The target is a heavy metal transport/detoxification protein from the Microgenomates group.

Target sequence: MFDRLKKMFGKSEAPVGTTTWTAHISGMHCGSCAMNIDSALEELDGVIDAHTDYRSNTLTLRVKAEFSTNLENEKKVREIVAGLGYKMEKVER

Starting antibody Fv, with VH and VL each numbered sequentially: VH: EVQLVESGGGLVQPGGSLRLSCAASGFTFDVDLMHWVRQAPGKGLEWVSAIFVSIGTTYYADSVKGRFTISRDNSKNTLYLQMNSLRAEDTAVYYCARDEVDLDVVGVHEYVWGQGTLVTVSS VL: DIQMTQSPSSLSASVGDRVTITCQASQDIDNKVNWYQQKPGKAPKLLIYDTSNLDTGVPSRFSGSGSGTDFTFTISSLQPEDIATYYCQQTASIKWTFGQGTKVEIK

All structures and binding outcomes here are computed predictions, not measurements.

## VH Y59F

Each candidate is compared with the reference, the best design so far, initially the starting Fv. In CDR-H2, VH Tyr59 rests against target Ala40 and Glu43 and hydrogen-bonds to the Ala40 backbone. What happens without its hydroxyl?

Prediction: The candidate is expected to be a stronger binder and becomes the reference. Phe59 loses the hydrogen bond but keeps the packing, suggesting that the ring is what this helical surface needs.

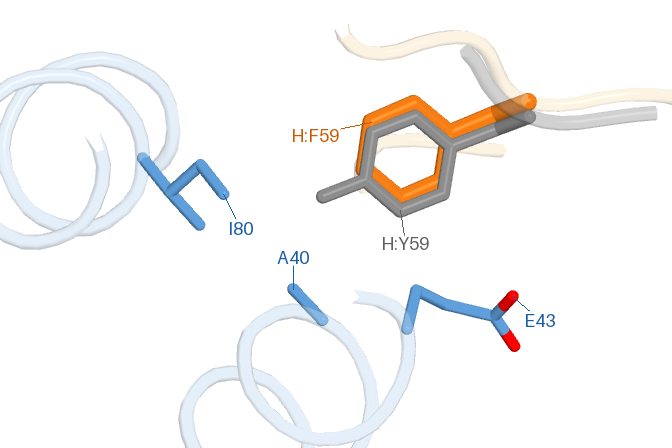
VH Y59F beside target Ala40, Glu43 and Ile80, with the old side chain gray, the new one orange and target residues blue. Throughout, dashed lines are the polar contacts of just the one model drawn; a bond that most other predictions lack is treated as absent in the text.

## VH L33Y

VH Leu33, in CDR-H1, only grazes target Gly83. How does a larger, aromatic side chain fare?

Prediction: The change is strongly disfavored by the calculation, and no reliable binding pose emerges. Tyrosine may be too bulky this close to the target helix.

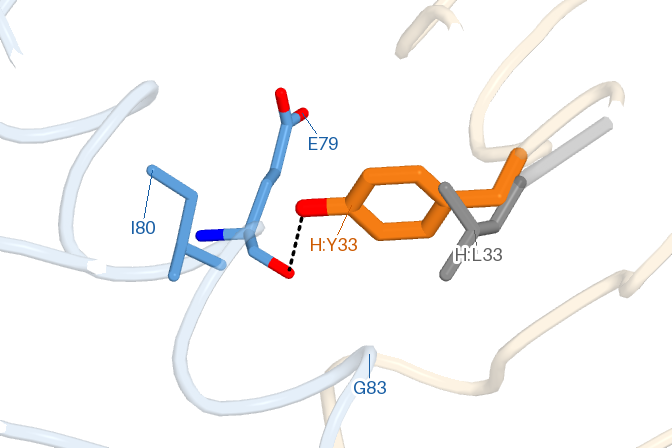
VH L33Y near target Glu79, Ile80 and Gly83.

## VL D30L

In CDR-L1, VL Asp30 hydrogen-bonds to target His29 and touches Cys33. What does a hydrophobic residue of similar size do?

Prediction: This is a much poorer predicted binder. Leu30 touches both residues without the hydrogen bond. A purely aliphatic group may suit this polar spot badly, though the contacts alone do not explain so large a drop.

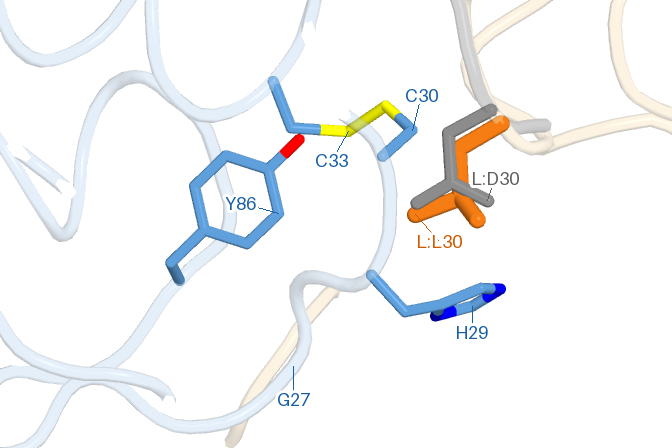
VL D30L near target His29, Cys30 and Cys33.

## VH I55T

VH Ile55, in CDR-H2, lies against target Lys76, Glu79 and Ile80. What follows from making it smaller and polar?

Prediction: The change is computed to be favorable and joins Y59F in the reference. Thr55 contacts target Glu72, Lys75, Lys76 and Glu79, hydrogen-bonding to the last. A hydroxyl probably suits this charged helix face better than a hydrocarbon.

Other contacts shift too. VH Phe59 reaches target Ile80, VL Gln27 hydrogen-bonds to target Asn36, and VL Lys95 forms a salt bridge with target Glu43. Meanwhile, VH Val31 and Ser54 release target Glu79, and VH Thr57 leaves target Leu44.

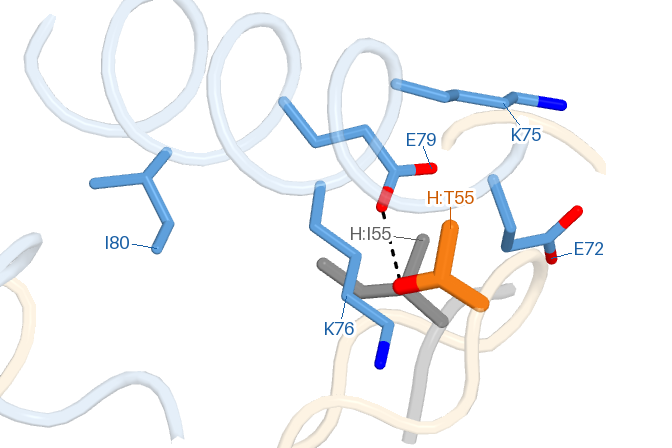
VH I55T among target Glu72, Lys75, Lys76, Glu79 and Ile80.

## VL K32Y

VL Lys32, in CDR-L1, brushes target Leu84, Gly85 and Tyr86. How does a ring compare with its flexible, charged chain?

Prediction: A far weaker binder is expected, and the model finds no convincing pose. Lysine's charge or flexibility may matter more than its light contacts imply.

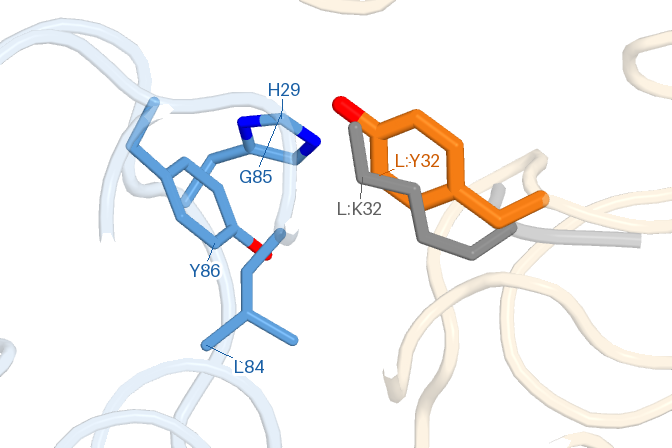
VL K32Y near target His29, Leu84, Gly85 and Tyr86.

## VH F52L

VH Phe52, in CDR-H2, covers target Glu79, Ile80 and Gly83. Can leucine do the same job?

Prediction: The calculation strongly disfavors it. Leu52 keeps Glu79 and Ile80 but misses Gly83. VH Thr55 loses target Glu79 and VH Ser54 trades its bond with target Lys75 for one with Glu79, while VH Val31 and Leu33 gain contacts. Glycine leaves the helix backbone exposed, and a flat ring probably covers it better.

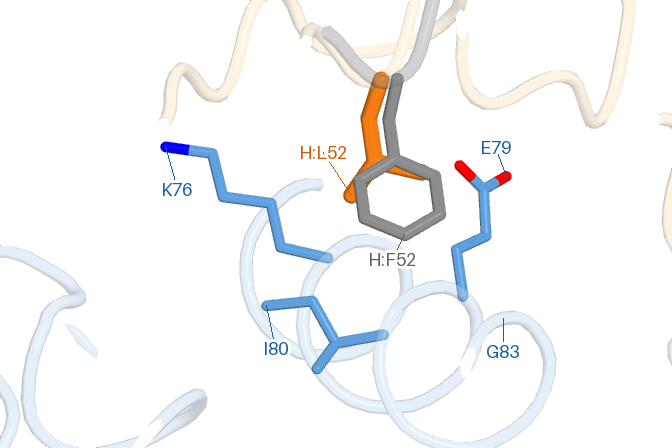
VH F52L with target Lys76, Glu79, Ile80 and Gly83.

## VH F59V

VH Phe59 now spans target Ala40, Glu43 and Ile80. Is a small hydrophobic residue enough?

Prediction: Valine gives a much poorer predicted binder, with no dependable pose. It is probably too short to bridge the target helices as the ring does.

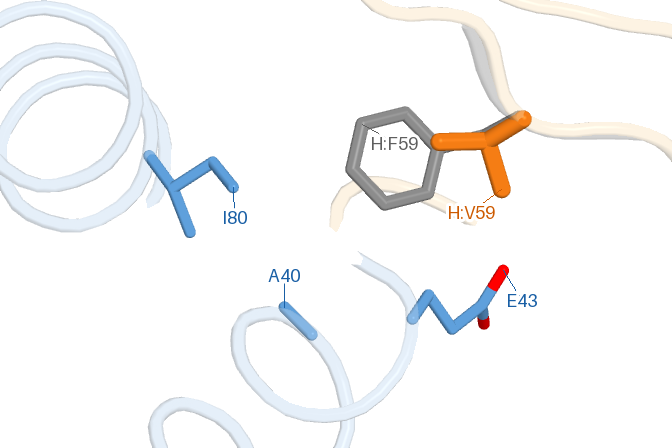
VH F59V laid onto the reference pose, with target Ala40, Glu43 and Ile80.

## VH F52P

The reference retains VH Phe52 against target Glu79, Ile80 and Gly83. What does proline do here?

Prediction: The change is computed to be highly unfavorable, and the complex has no well-defined arrangement. Proline removes the aromatic surface and may also distort CDR-H2.

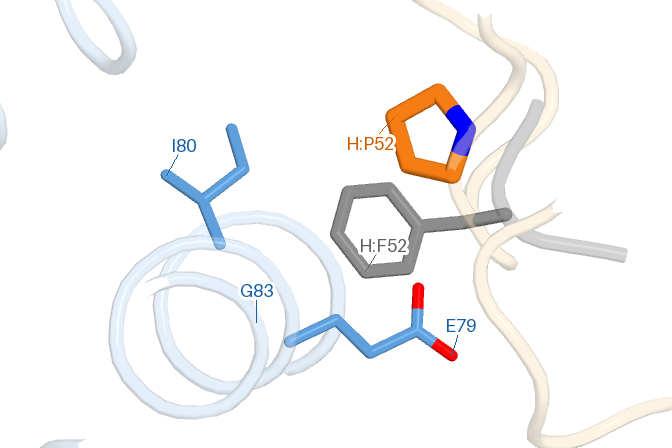
VH F52P laid onto the reference pose, with target Glu79, Ile80 and Gly83.

## VH V101S

In CDR-H3, VH Val101 sits on target Ala82 and Gly83. How does a small polar residue fare?

Prediction: The candidate is expected to bind far more weakly and cannot be placed with confidence. These small target residues offer a largely nonpolar patch, which serine likely covers poorly.

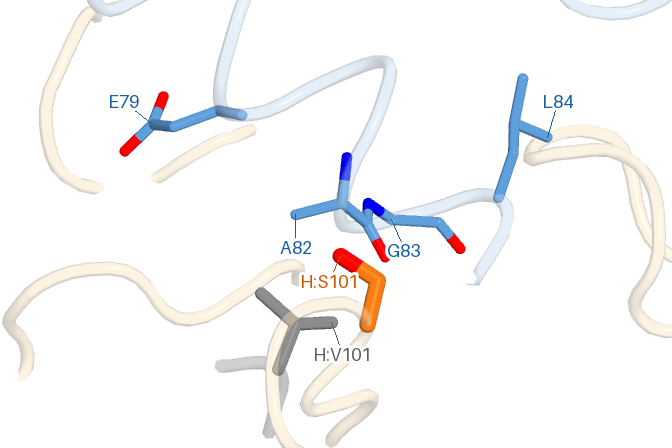
VH V101S laid onto the reference pose, with target Glu79, Ala82, Gly83 and Leu84.

## VH V108Y

VH Val108, in CDR-H3, has no lasting contact with the target. What does a longer side chain bring?

Prediction: Computed binding is essentially unchanged, so the reference stays. Tyr108 makes no lasting contact either, which probably explains the tolerance. A salt bridge appears between VH Asp104 and target Arg78 without evident benefit.

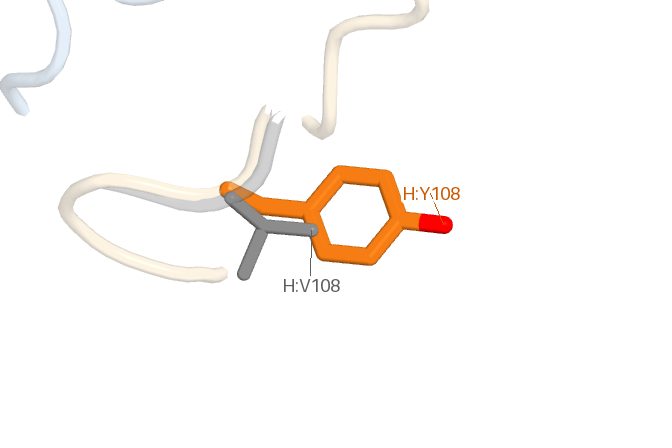
VH V108Y, with no target residue close enough to draw.

## VH V106I

VH Val106, in CDR-H3, touches the target loop at Ser26 and Gly27. Does an extra carbon matter?

Prediction: The calculation is indifferent, and valine stays. Ile106 touches the same residues, so the added carbon apparently finds little to bury.

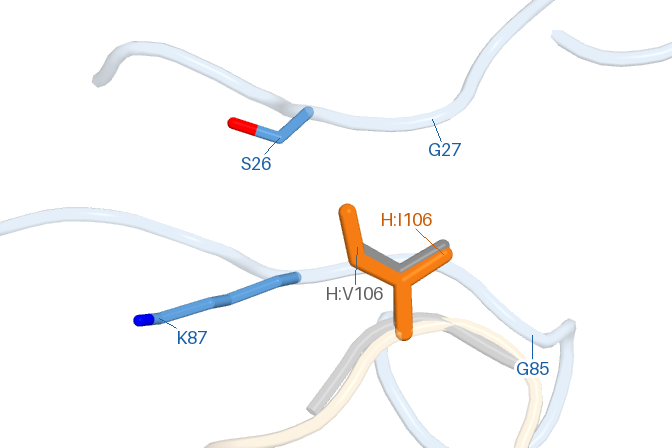
VH V106I near target Ser26, Gly27, Gly85 and Lys87.

## VH V106L

Leucine branches farther from the backbone than valine. What happens when it replaces VH Val106 beside target Ser26 and Gly27?

Prediction: This is about as good a predicted binder, and it is not adopted. Leu106 contacts target Gly27 and Tyr86. VH Asp104 gains the salt bridge with target Arg78, while VH Gly107 loses its backbone hydrogen bond to target Gly85. These shifts may cancel.

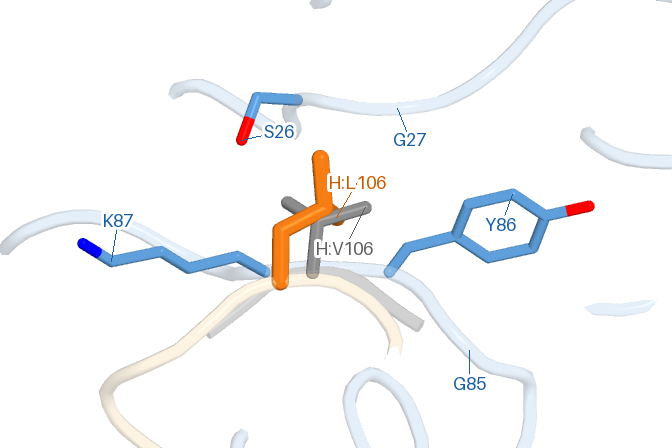
VH V106L near target Ser26, Gly27, Gly85, Tyr86 and Lys87.

## VH F52Y

Tyrosine preserves the ring that VH Phe52 lays on target Glu79, Ile80 and Gly83. What does the added hydroxyl do?

Prediction: It is heavily disfavored, leaving no trustworthy pose. The ring probably fits too snugly to accommodate an extra polar group.

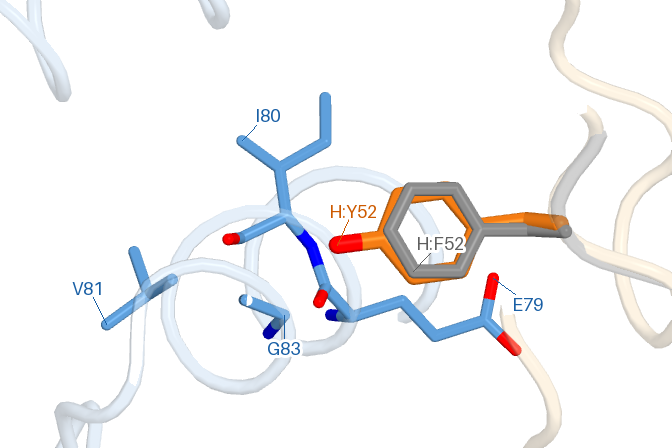
VH F52Y laid onto the reference pose, with target Glu79, Ile80, Val81 and Gly83.

## VH D99Q

VH Asp99, in CDR-H3, just skims target Gly83. What comes of a longer, neutral side chain?

Prediction: A stronger binder is expected, and D99Q joins Y59F and I55T in the reference. Gln99 hydrogen-bonds to the Gly83 backbone, while VH His109 loses contact with that residue. Unlike a carboxylate, an amide can donate to a backbone carbonyl, which plausibly explains the gain.

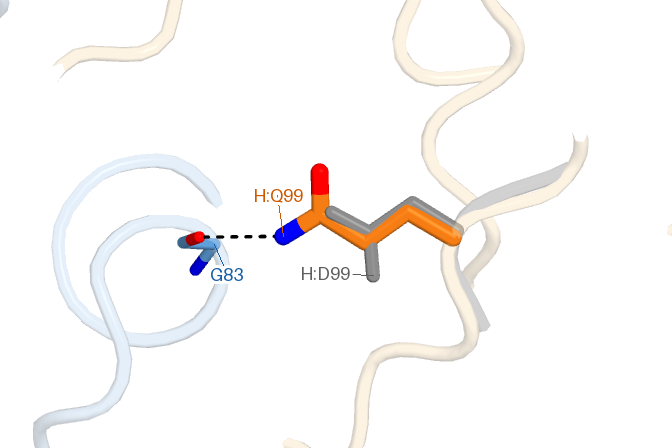
VH D99Q beside target Gly83.

## VL K32V

VL Lys32 now leans on target Tyr86. How does a short, branched residue compare?

Prediction: The candidate is a far poorer predicted binder. The Fv adopts a different pose, with Val32 against target Ser32. Together with K32Y, this suggests that lysine's reach or charge helps maintain the reference pose.

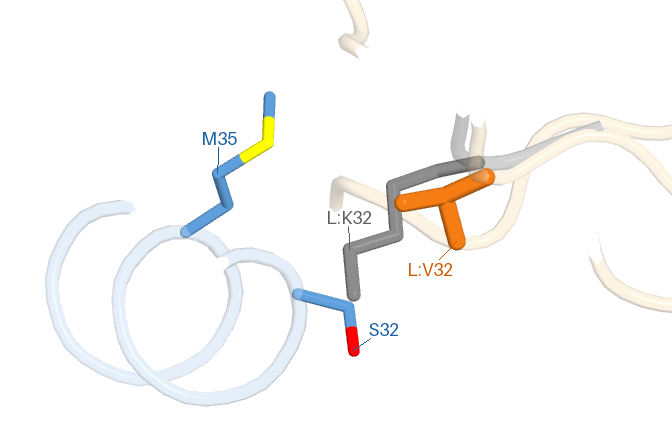
VL K32V with the old binder laid onto the new pose, near target Ser32 and Met35.

## VL D30Y

VL Asp30 still hydrogen-bonds to target His29 and touches Cys33. What does tyrosine do here?

Prediction: The change is computed to be roughly neutral, so aspartate remains. Tyr30 rests on His29 without the hydrogen bond or the Cys33 contact, and VH Val106 shifts from target Ser26 to Gly27. The bond is evidently dispensable. A ring against histidine may compensate in a way leucine cannot.

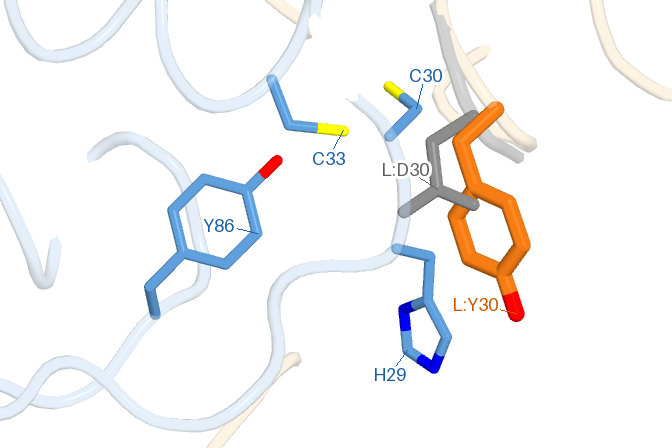
VL D30Y near target His29, Cys30, Cys33 and Tyr86.

## VH F52L with Gln99 present

VH Phe52 still covers target Glu79, Ile80 and Gly83. How does leucine fare now that VH Gln99 also engages Gly83?

Prediction: It is again expected to be a much weaker binder. Leu52 misses Gly83, VH Thr55 loses target Glu79, and VH Phe59 loses target Ala40. New contacts from VH Leu33, Ser54 and Val106 do not compensate, suggesting that the ring also helps seat the rest of CDR-H2.

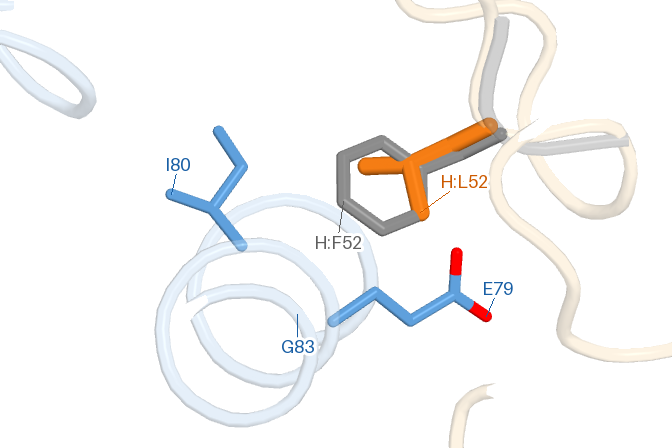
VH F52L with target Glu79, Ile80 and Gly83.

## What the target wants

The best design carries VH I55T, Y59F and D99Q. It is a much better predicted binder than the start, with a confidently modelled interface.

Final sequence: VH: EVQLVESGGGLVQPGGSLRLSCAASGFTFDVDLMHWVRQAPGKGLEWVSAIFVSTGTTFYADSVKGRFTISRDNSKNTLYLQMNSLRAEDTAVYYCARQEVDLDVVGVHEYVWGQGTLVTVSS VL: DIQMTQSPSSLSASVGDRVTITCQASQDIDNKVNWYQQKPGKAPKLLIYDTSNLDTGVPSRFSGSGSGTDFTFTISSLQPEDIATYYCQQTASIKWTFGQGTKVEIK

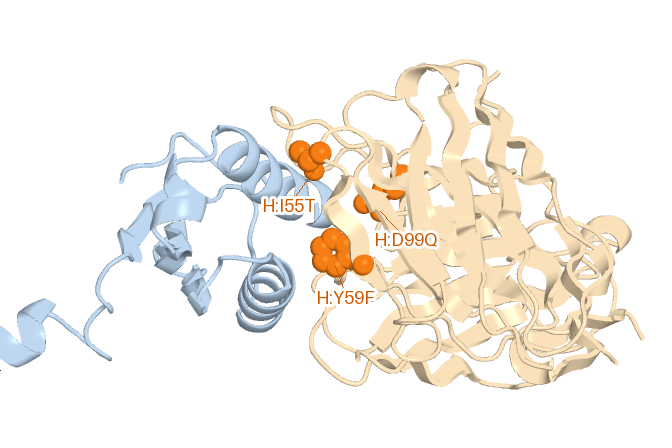
The final complex, with the target pale blue, the binder pale orange and the changed side chains as orange spheres.

The predictions favor close nonpolar coverage of the target helices: phenylalanine at VH 52 over Glu79, Ile80 and Gly83, phenylalanine at VH 59 across Ala40, Glu43 and Ile80, and valine at VH 101 on Ala82 and Gly83. Around these, they favor neutral hydrogen-bonding groups, with VH Thr55 meeting target Glu79 and VH Gln99 meeting the target Gly83 backbone.

On VL, they favor lysine at 32 beside target Tyr86, and aspartate or tyrosine at 30 beside target His29. VH 106 and 108 tolerate the larger residues tried, without predicted gain.

The calculations argue against leucine, proline or tyrosine at VH 52, valine at VH 59, serine at VH 101, tyrosine at VH 33, leucine at VL 30, and tyrosine or valine at VL 32.